# Designing a nanobody against a DUF2007 protein

The target is a DUF2007 domain-containing protein from an Actinomycetes bacterium.

Target sequence: MHVLGNLVSAALFNDRKKADDAWGILTEAGVPASVITDPGMLGKYELSVMVERDDLERAQELLAPLVAKEG

Starting nanobody, numbered sequentially along the chain: QVQLVESGGGLVQAGGSLRLSCGASGTTDSISITGWYRQASGKQRELVASIYRVGLIKYADSVKGRFTISRDNAKNTVYLQMNSLKPEDTAVYYCKATEHSYGKKYDYWGQGTQVTVSS

In silico complex, binder last:
């Protein structure tokens, strides 16, 4: 977690390729983002796409097509 | 690690059509975005169209309604159908493939193909 507390999760994935796709969408749109791994239950983990808090709404709009396909 | 080969450029009269092809080889399974860029003489390279692995498509405003990007995954090939060509579309067209992996971005470029639109 970033020390300043300005980073928030825009989306969660359990598939590296999809998390990287989301990161790519944000990066190409000029939204700074990072992917972090967070340990999940039973030794599984999730991939969180982190953005600045001020960018959250825009990031969610940009990622909507990808998240909608997750179903 | 990824090699891109463009084809389909040439000379065409205004109002005509061309179809560009970008064939990809190598470690292509990590490619997240493929796109077409163009550079007119004395100008900066600009995005024309891109297609994302997840199916998202983007176009430059100047080509919307005239150009169509598409992909054939079986052939690892991305196409740019260019209709209603104008002299201002004259440029070298480059294929670009982008890998987004583990927080890192890698770009691969083709050698380019010349498109010349005569008035």
């Amino acid at each position: 977690m970033h020390v300043l507390g300005n980073l928030v999760s825009a989306a969660l994935f359990n598939d590296r390729k999809k998390a990287d796709d989301a990161w790519g969408i944000l990066t190409e749109a000029g939204v700074p983002a990072s992917v972090i791994t967070d340990p999940g239950m039973l030794g599984k983990y999730e991939l969180s796409v982190m953005v600045e808090r001020d960018d959250l709404e825009r990031a969610q709009e940009l990622l909507a097509p990808l998240v909608a396909k997750e179903g | 690690q990824v090699q891109l080969v463009e084809s389909g450029g040439g000379l065409v009269q205004a109002g005509g059509s061309l179809r560009l092809s970008c064939g990809a080889s190598g470690t292509t399974d990590s490619i997240s975005i493929t796109g077409w860029y163009r550079q007119a003489s004395g100008k900066q390279r600009e995005l024309v169209a891109s297609i994302y692995r997840v199916g998202l498509i983007k176009y430059a405003d100047s080509v919307k309604g005239r150009f169509t990007i598409s992909r054939d995954n079986a052939k690892n090939t991305v196409y740019l159908q260019m209709n209603s060509l104008k002299p201002e579309d004259t440029a070298v067209y480059y294929c670009k493939a982008t890998e987004h992996s583990y927080g890192k971005k890698y770009d691969y470029w083709g050698q380019g193909t010349q498109v010349t639109v005569s008035s």

Every structure and every change in binding described here comes from computer prediction, not from measurement.

## 1. G103N

G103, in the binder's CDR3, only grazes the target's W23. Does G103N reduce the binder's affinity for the target?

No, predicted affinity increases, and this design becomes the parent, the one that further replacements build on. N103 rests against the target's S34 and hydrogen bonds to the backbone of V35, both in a strand. A short amide side chain is well suited to pairing with an exposed backbone, which probably gives the loop an anchor that glycine could not supply.

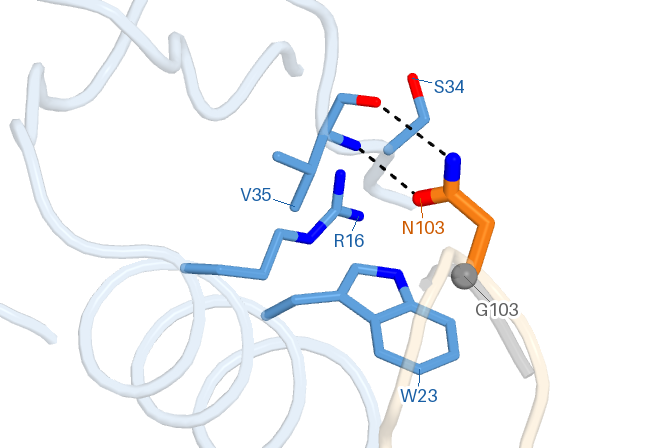
G103N near the target's R16, W23, S34 and V35, with the old side chain in gray, the new one in orange and target residues in blue. In every panel, a dashed line is a polar contact in that particular model; the text counts only contacts that most of the models share.

## 2. L56F

The binder's L56, in CDR2, lies against I25 on a target helix. What is the call on L56F: keep, cut, or indifferent?

Indifferent; predicted binding is about flat, and the parent keeps its leucine. F56 still touches I25 and also reaches the target's P65. Either hydrophobic side chain seems to cover this spot adequately, so an extra contact need not mean a better design.

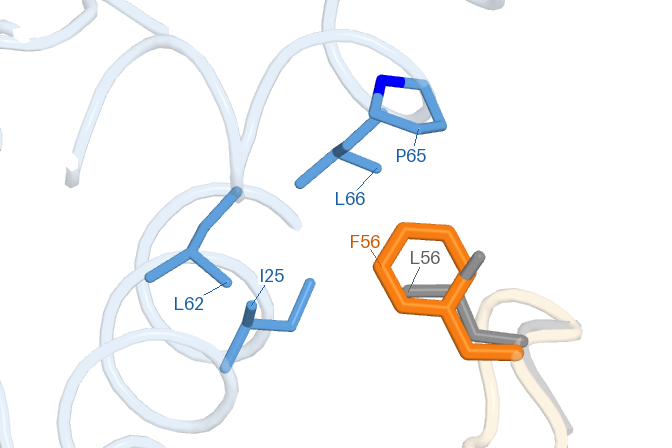
L56F with the target's I25, L62, P65 and L66.

## 3. N103K

The binder's N103 sits against the target's S34 and bonds to the V35 backbone. Is the N103K variant worse at binding than the parent?

Yes, it is predicted to be far worse, and N103 stays. The model finds no convincing way to dock this design, so there are no new contacts to inspect. Lysine can donate hydrogen bonds too, but it is longer and charged, and it may not fit where the compact amide does.

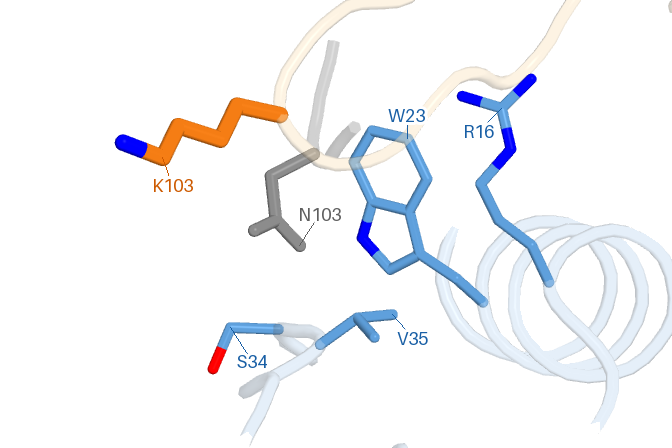
N103K with the target's R16, W23, S34 and V35.

## 4. R53L

In CDR2, the binder's R53 forms a salt bridge with the target's D21 and lies along K17, close to that residue's positive charge. Would swapping the parent for the R53L variant improve our hit?

No, the prediction is a large setback, and the parent stands. No reliable binding pose emerges. Leucine removes the meeting of like charges, but it offers D21 neither a charge nor a hydrogen bond. A polar partner for that aspartate appears to matter more than relief from the repulsion.

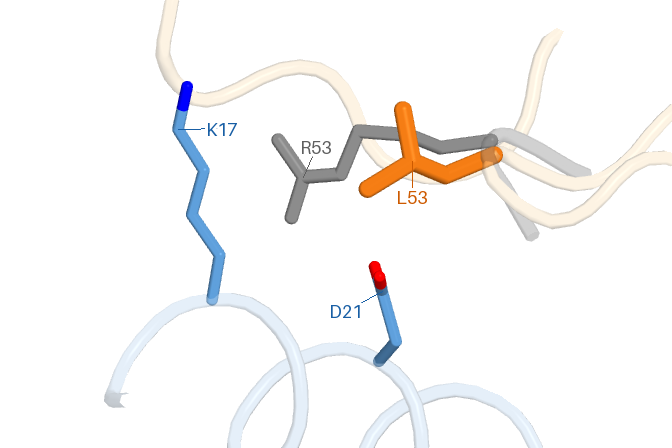
R53L laid onto the parent's pose, with the target's K17 and D21.

## 5. K105Y

The binder's K105, in CDR3, makes a salt bridge with E28 on the target helix. Does K105Y disrupt the binder's association with the target?

Yes, the modelled association is badly disrupted, and the replacement is dropped. The binder can no longer be placed with confidence. Tyrosine puts a rigid, neutral ring where a flexible, positive side chain met the glutamate, so the lost charge pair is a likely cause.

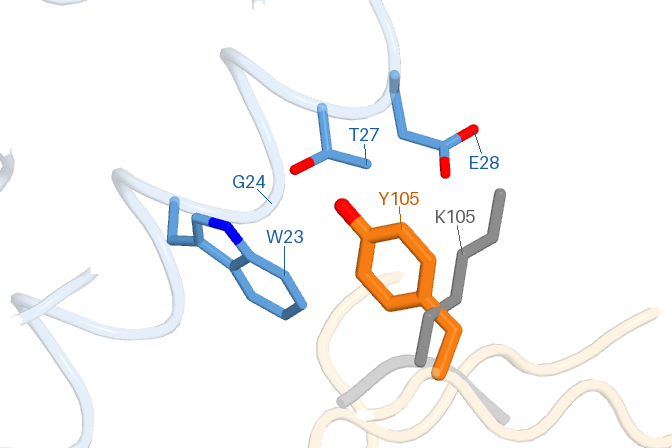
K105Y laid onto the parent's pose, with the target's W23, G24, T27 and E28.

## 6. Y102W

Y102, in the binder's CDR3, leans on the target's R16 and makes a backbone hydrogen bond with D20. Is the Y102W variant predicted to be an improvement on the parent?

Yes, it is, and it becomes the new parent. W102 keeps those interactions and extends to V35, I36 and L47 in the target's strands, while the binder's S101 gains a hydrogen bond to R16. The broader indole ring seems to bridge helix and strands, covering hydrophobic surface that tyrosine did not reach.

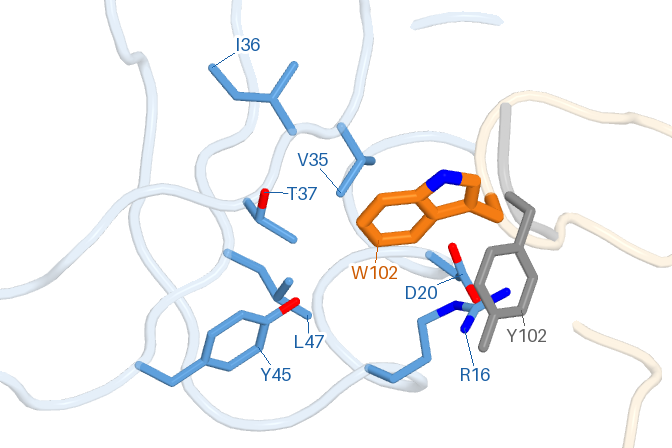
Y102W with the target's R16, D20, V35, I36, T37, Y45 and L47.

## 7. D29G/S32T/Y52N

In the binder's CDR1, D29 and S32 lightly brush the target's K17 and D21, respectively, while Y52 in CDR2 rests on I25. Does D29G/S32T/Y52N lower affinity?

Yes, computed affinity falls, so none of these replacements is kept. G29 still brushes K17, T32 has no consistent contact, and N52 leaves I25 and only skims E28. The binder's S30 picks up D20 and D21 on the target, but its I33 loses E28 and its R53 moves off K17. Taking the aromatic ring away from I25 may contribute, although the replacements cannot be judged separately.

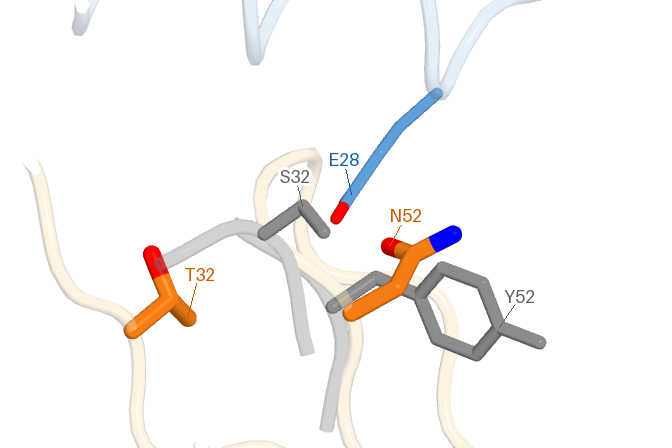
Y52N and S32T with the target's E28, the parent laid onto the new pose.

## 8. R53S

The binder's R53 pairs with the target's D21 while lying beside the positive K17. Should we keep R53S, cut it, or be indifferent?

Cut it; predicted binding worsens, though less than with leucine. S53 hydrogen bonds to D21, and the binder's D29 and I31 gain backbone hydrogen bonds with K17. Together, the two single replacements suggest an order of preference opposite D21: a salt bridge first, a neutral hydrogen bond next, and a purely hydrophobic side chain last.

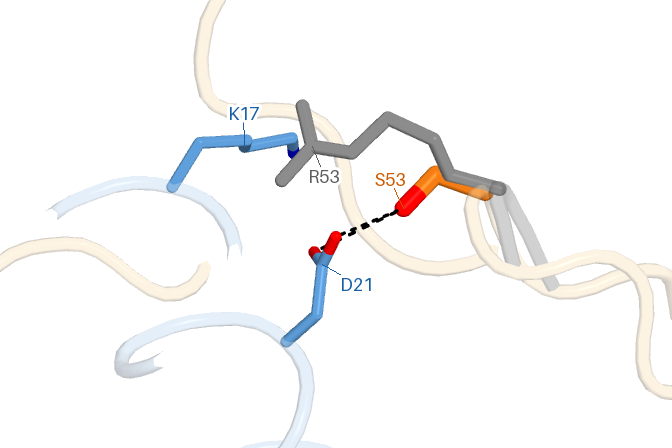
R53S with the target's K17 and D21.

## 9. S101N

S101, in the binder's CDR3, hydrogen bonds to the target's R16. Does the S101N variant bind less well than the parent?

Yes, it is predicted to be worse, and serine stays. N101 preserves the bond to R16, while the binder's neighboring H100 gains a hydrogen bond to the target's T27 and loses its contact with E28. The larger side chain may nudge the loop, but these contacts do not clearly explain the decline.

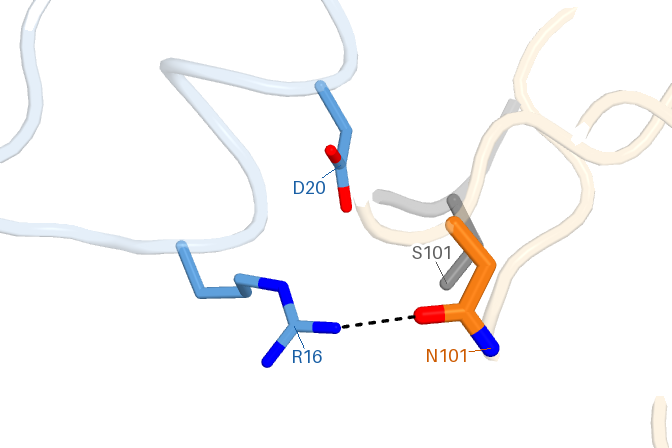
S101N with the target's R16 and D20.

## 10. N103W

In the current parent, N103 nestles against the target's S34 and V35 and bonds to the V35 backbone. Would moving to N103W give us a better hit?

No, it is a severe predicted setback, and the parent is unchanged. The model cannot settle on a bound arrangement. Tryptophan is favored at the adjacent position 102, but here it probably crowds the strand and displaces the amide's hydrogen bond.

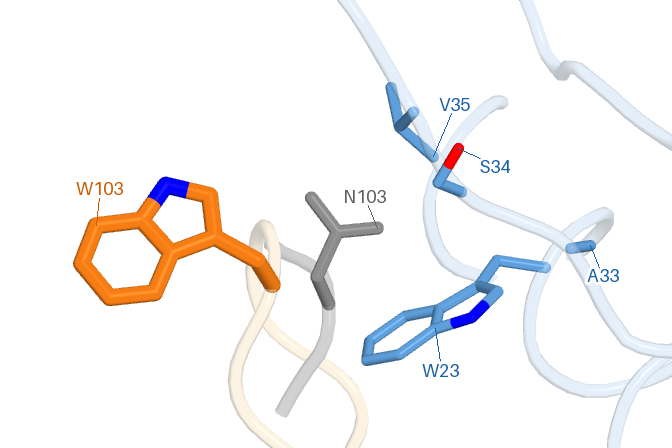
N103W with the target's W23, A33, S34 and V35.

## 11. Y52R/N103G/K105E

The binder's Y52 covers the target's I25, and its N103 holds the strand at S34 and V35. Its K105 pairs with E28 and now also lies against W23. Does Y52R/N103G/K105E disturb the association?

Yes, the predicted association suffers greatly, with no dependable pose, and the design is set aside. Arginine brings charge to a hydrophobic contact, glycine gives up the side-chain bond to V35, and glutamate would face the negative E28. Any of these could cost something, and their shares are unknown.

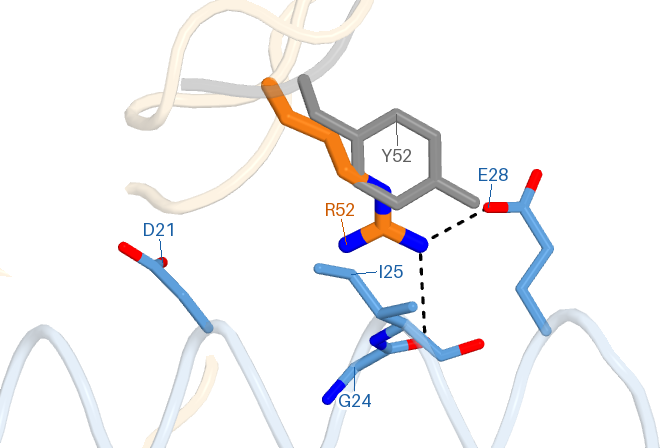
Y52R with the target's D21, G24, I25 and E28.

## 12. N103Y

The binder's N103 still contacts the target's S34 and V35, including the V35 backbone. Is N103Y expected to improve on the parent?

No, the prediction is a long step backward, so asparagine remains. Again no trustworthy complex is found. Lysine, tryptophan and tyrosine all fare poorly here, whereas the starting glycine allows docking. Limited room is the simplest inference, with asparagine small enough to fit and polar enough to bond.

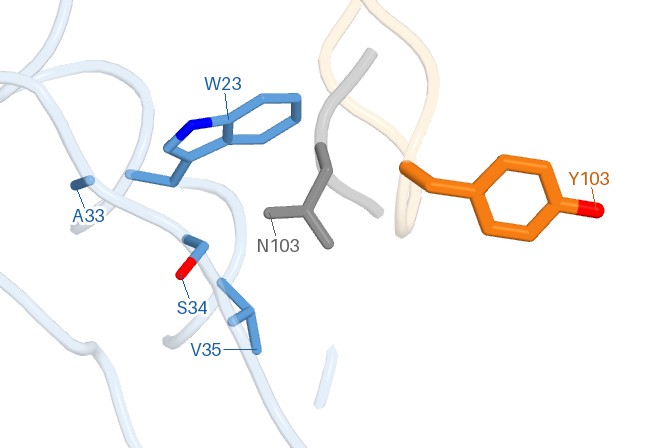
N103Y with the target's W23, A33, S34 and V35.

## 13. D29L/I33P/K104M

The binder's I33, in CDR1, rests against the target's E28, while its D29 and K104 make only glancing contact with K17 and W23, respectively. Does D29L/I33P/K104M weaken affinity?

Yes, predicted affinity drops sharply, and the parent is retained. Without a credible pose, the cause is uncertain. Proline restricts the backbone and removes a hydrogen bond donor, which could distort CDR1, but the loss of the two charged side chains may matter as well.

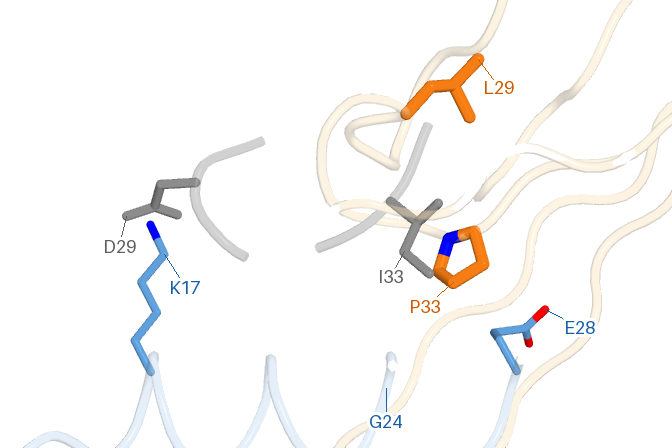
I33P and D29L with the target's K17, G24 and E28.

## 14. Y52K/R53Y/H100P

The binder's Y52 lies on the target's I25, and its R53 meets K17 and D21. Its H100, in CDR3, sits across W23, G24 and E28. Is Y52K/R53Y/H100P one to keep, to cut, or to shrug at?

One to cut; modelled binding is much worse, and the docking is unresolved. All three replacements alter residues facing the same target helix. Losing the D21 salt bridge fits the earlier results at position 53, but a charge beside I25 or a proline in CDR3 could also be responsible.

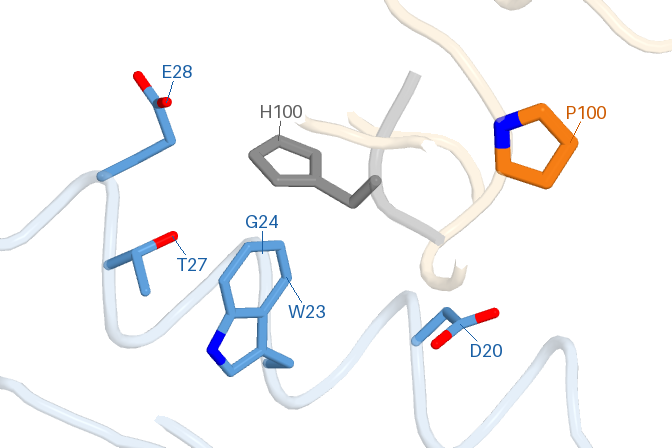
H100P laid onto the parent's pose, with the target's D20, W23, G24, T27 and E28.

## 15. S30G/V54I/K105R

S30, in the binder's CDR1, has no lasting contact with the target. V54, in CDR2, touches the target's D21 and L66 and makes a backbone hydrogen bond with K69, while K105 meets W23 and E28. Is S30G/V54I/K105R a poorer binder than the parent?

No, it is predicted to be better, and all three replacements carry forward. G30 stays clear of the target, and I54 and R105 keep their predecessors' partners, so the contacts alone do not explain the gain. Isoleucine may fill the space by L66 more fully, arginine may span W23 and E28 better, or glycine may relax CDR1. None can be credited individually.

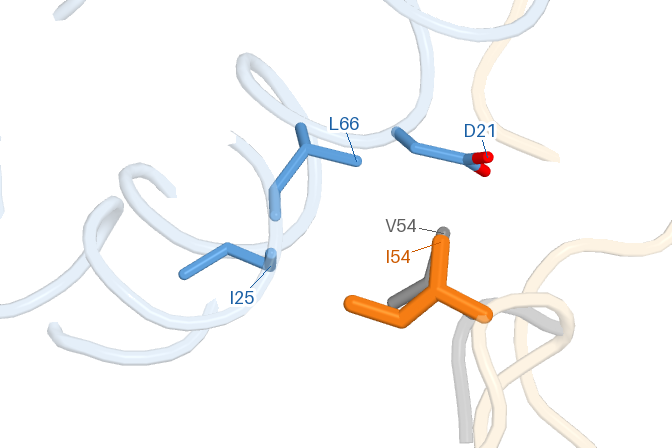
V54I with the target's D21, I25 and L66.

## 16. I33L

The binder's I33 lies against the target's E28. Would replacing the parent with the I33L variant improve our hit?

Yes, an improvement is predicted, and leucine is kept. L33 also touches E28, and the binder's N103 gains a hydrogen bond to the target's W23. Leucine has the same size as isoleucine but branches farther from the backbone, which may let the loops settle more comfortably against the helix.

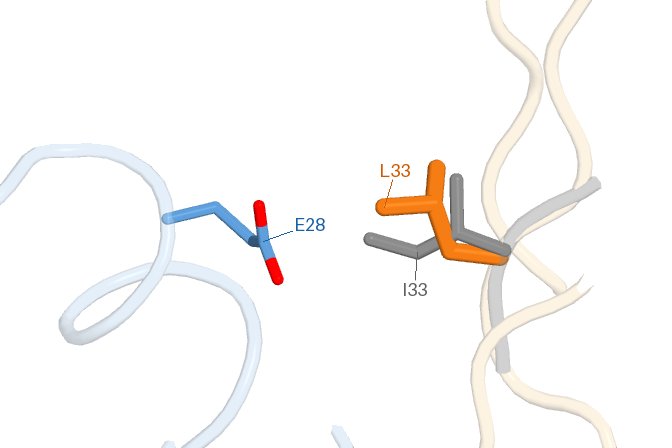
I33L with the target's E28.

## What this target wants from a binder

The best design carries S30G/I33L/V54I/Y102W/N103/K105R, with the asparagine at 103 coming from G103N. Its modelled interface is confident, and it is predicted to bind far better than the starting nanobody.

Final sequence: QVQLVESGGGLVQAGGSLRLSCGASGTTDGISLTGWYRQASGKQRELVASIYRIGLIKYADSVKGRFTISRDNAKNTVYLQMNSLKPEDTAVYYCKATEHSWNKRYDYWGQGTQVTVSS

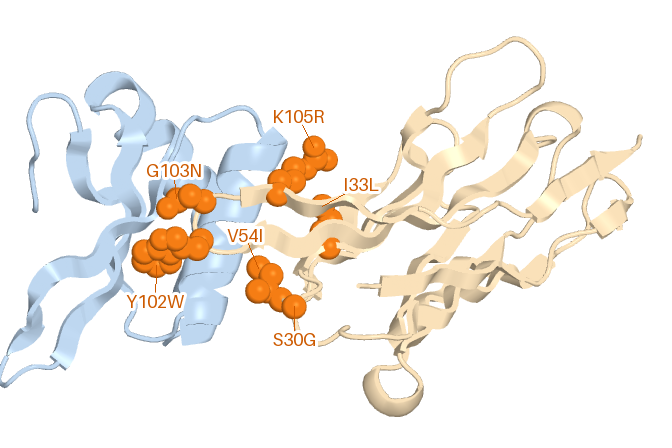
The final complex, with the target in pale blue, the binder in pale orange and side chains that differ from the start as orange spheres.

The predictions favor a binder that meets the acidic residues of the target helix with positive side chains: arginine at binder position 53 for D21, and arginine or lysine at 105 for E28. They also favor a CDR3 that reaches the neighboring strands. This takes a broad aromatic ring at 102, where tryptophan ends up against the target's R16, V35, T37 and L47, and a compact amide at 103 that bonds to the V35 backbone and W23. Serine is preferred to asparagine at 101, opposite R16.

Around these anchors, the best design places leucine at 33 against E28, tyrosine at 52 over I25 and E28, isoleucine at 54 by D21 and L66, and histidine at 100 across W23, G24 and E28. Support for the last three is less direct, because they were only changed alongside other residues. Position 56 accepts leucine or phenylalanine about equally.

The predictions argue against long or bulky side chains at 103 and against giving up the positive charge at 53 or 105. Prolines at 33 or 100 and substitutes for Y52 also deserve caution, although they appear only in combined designs.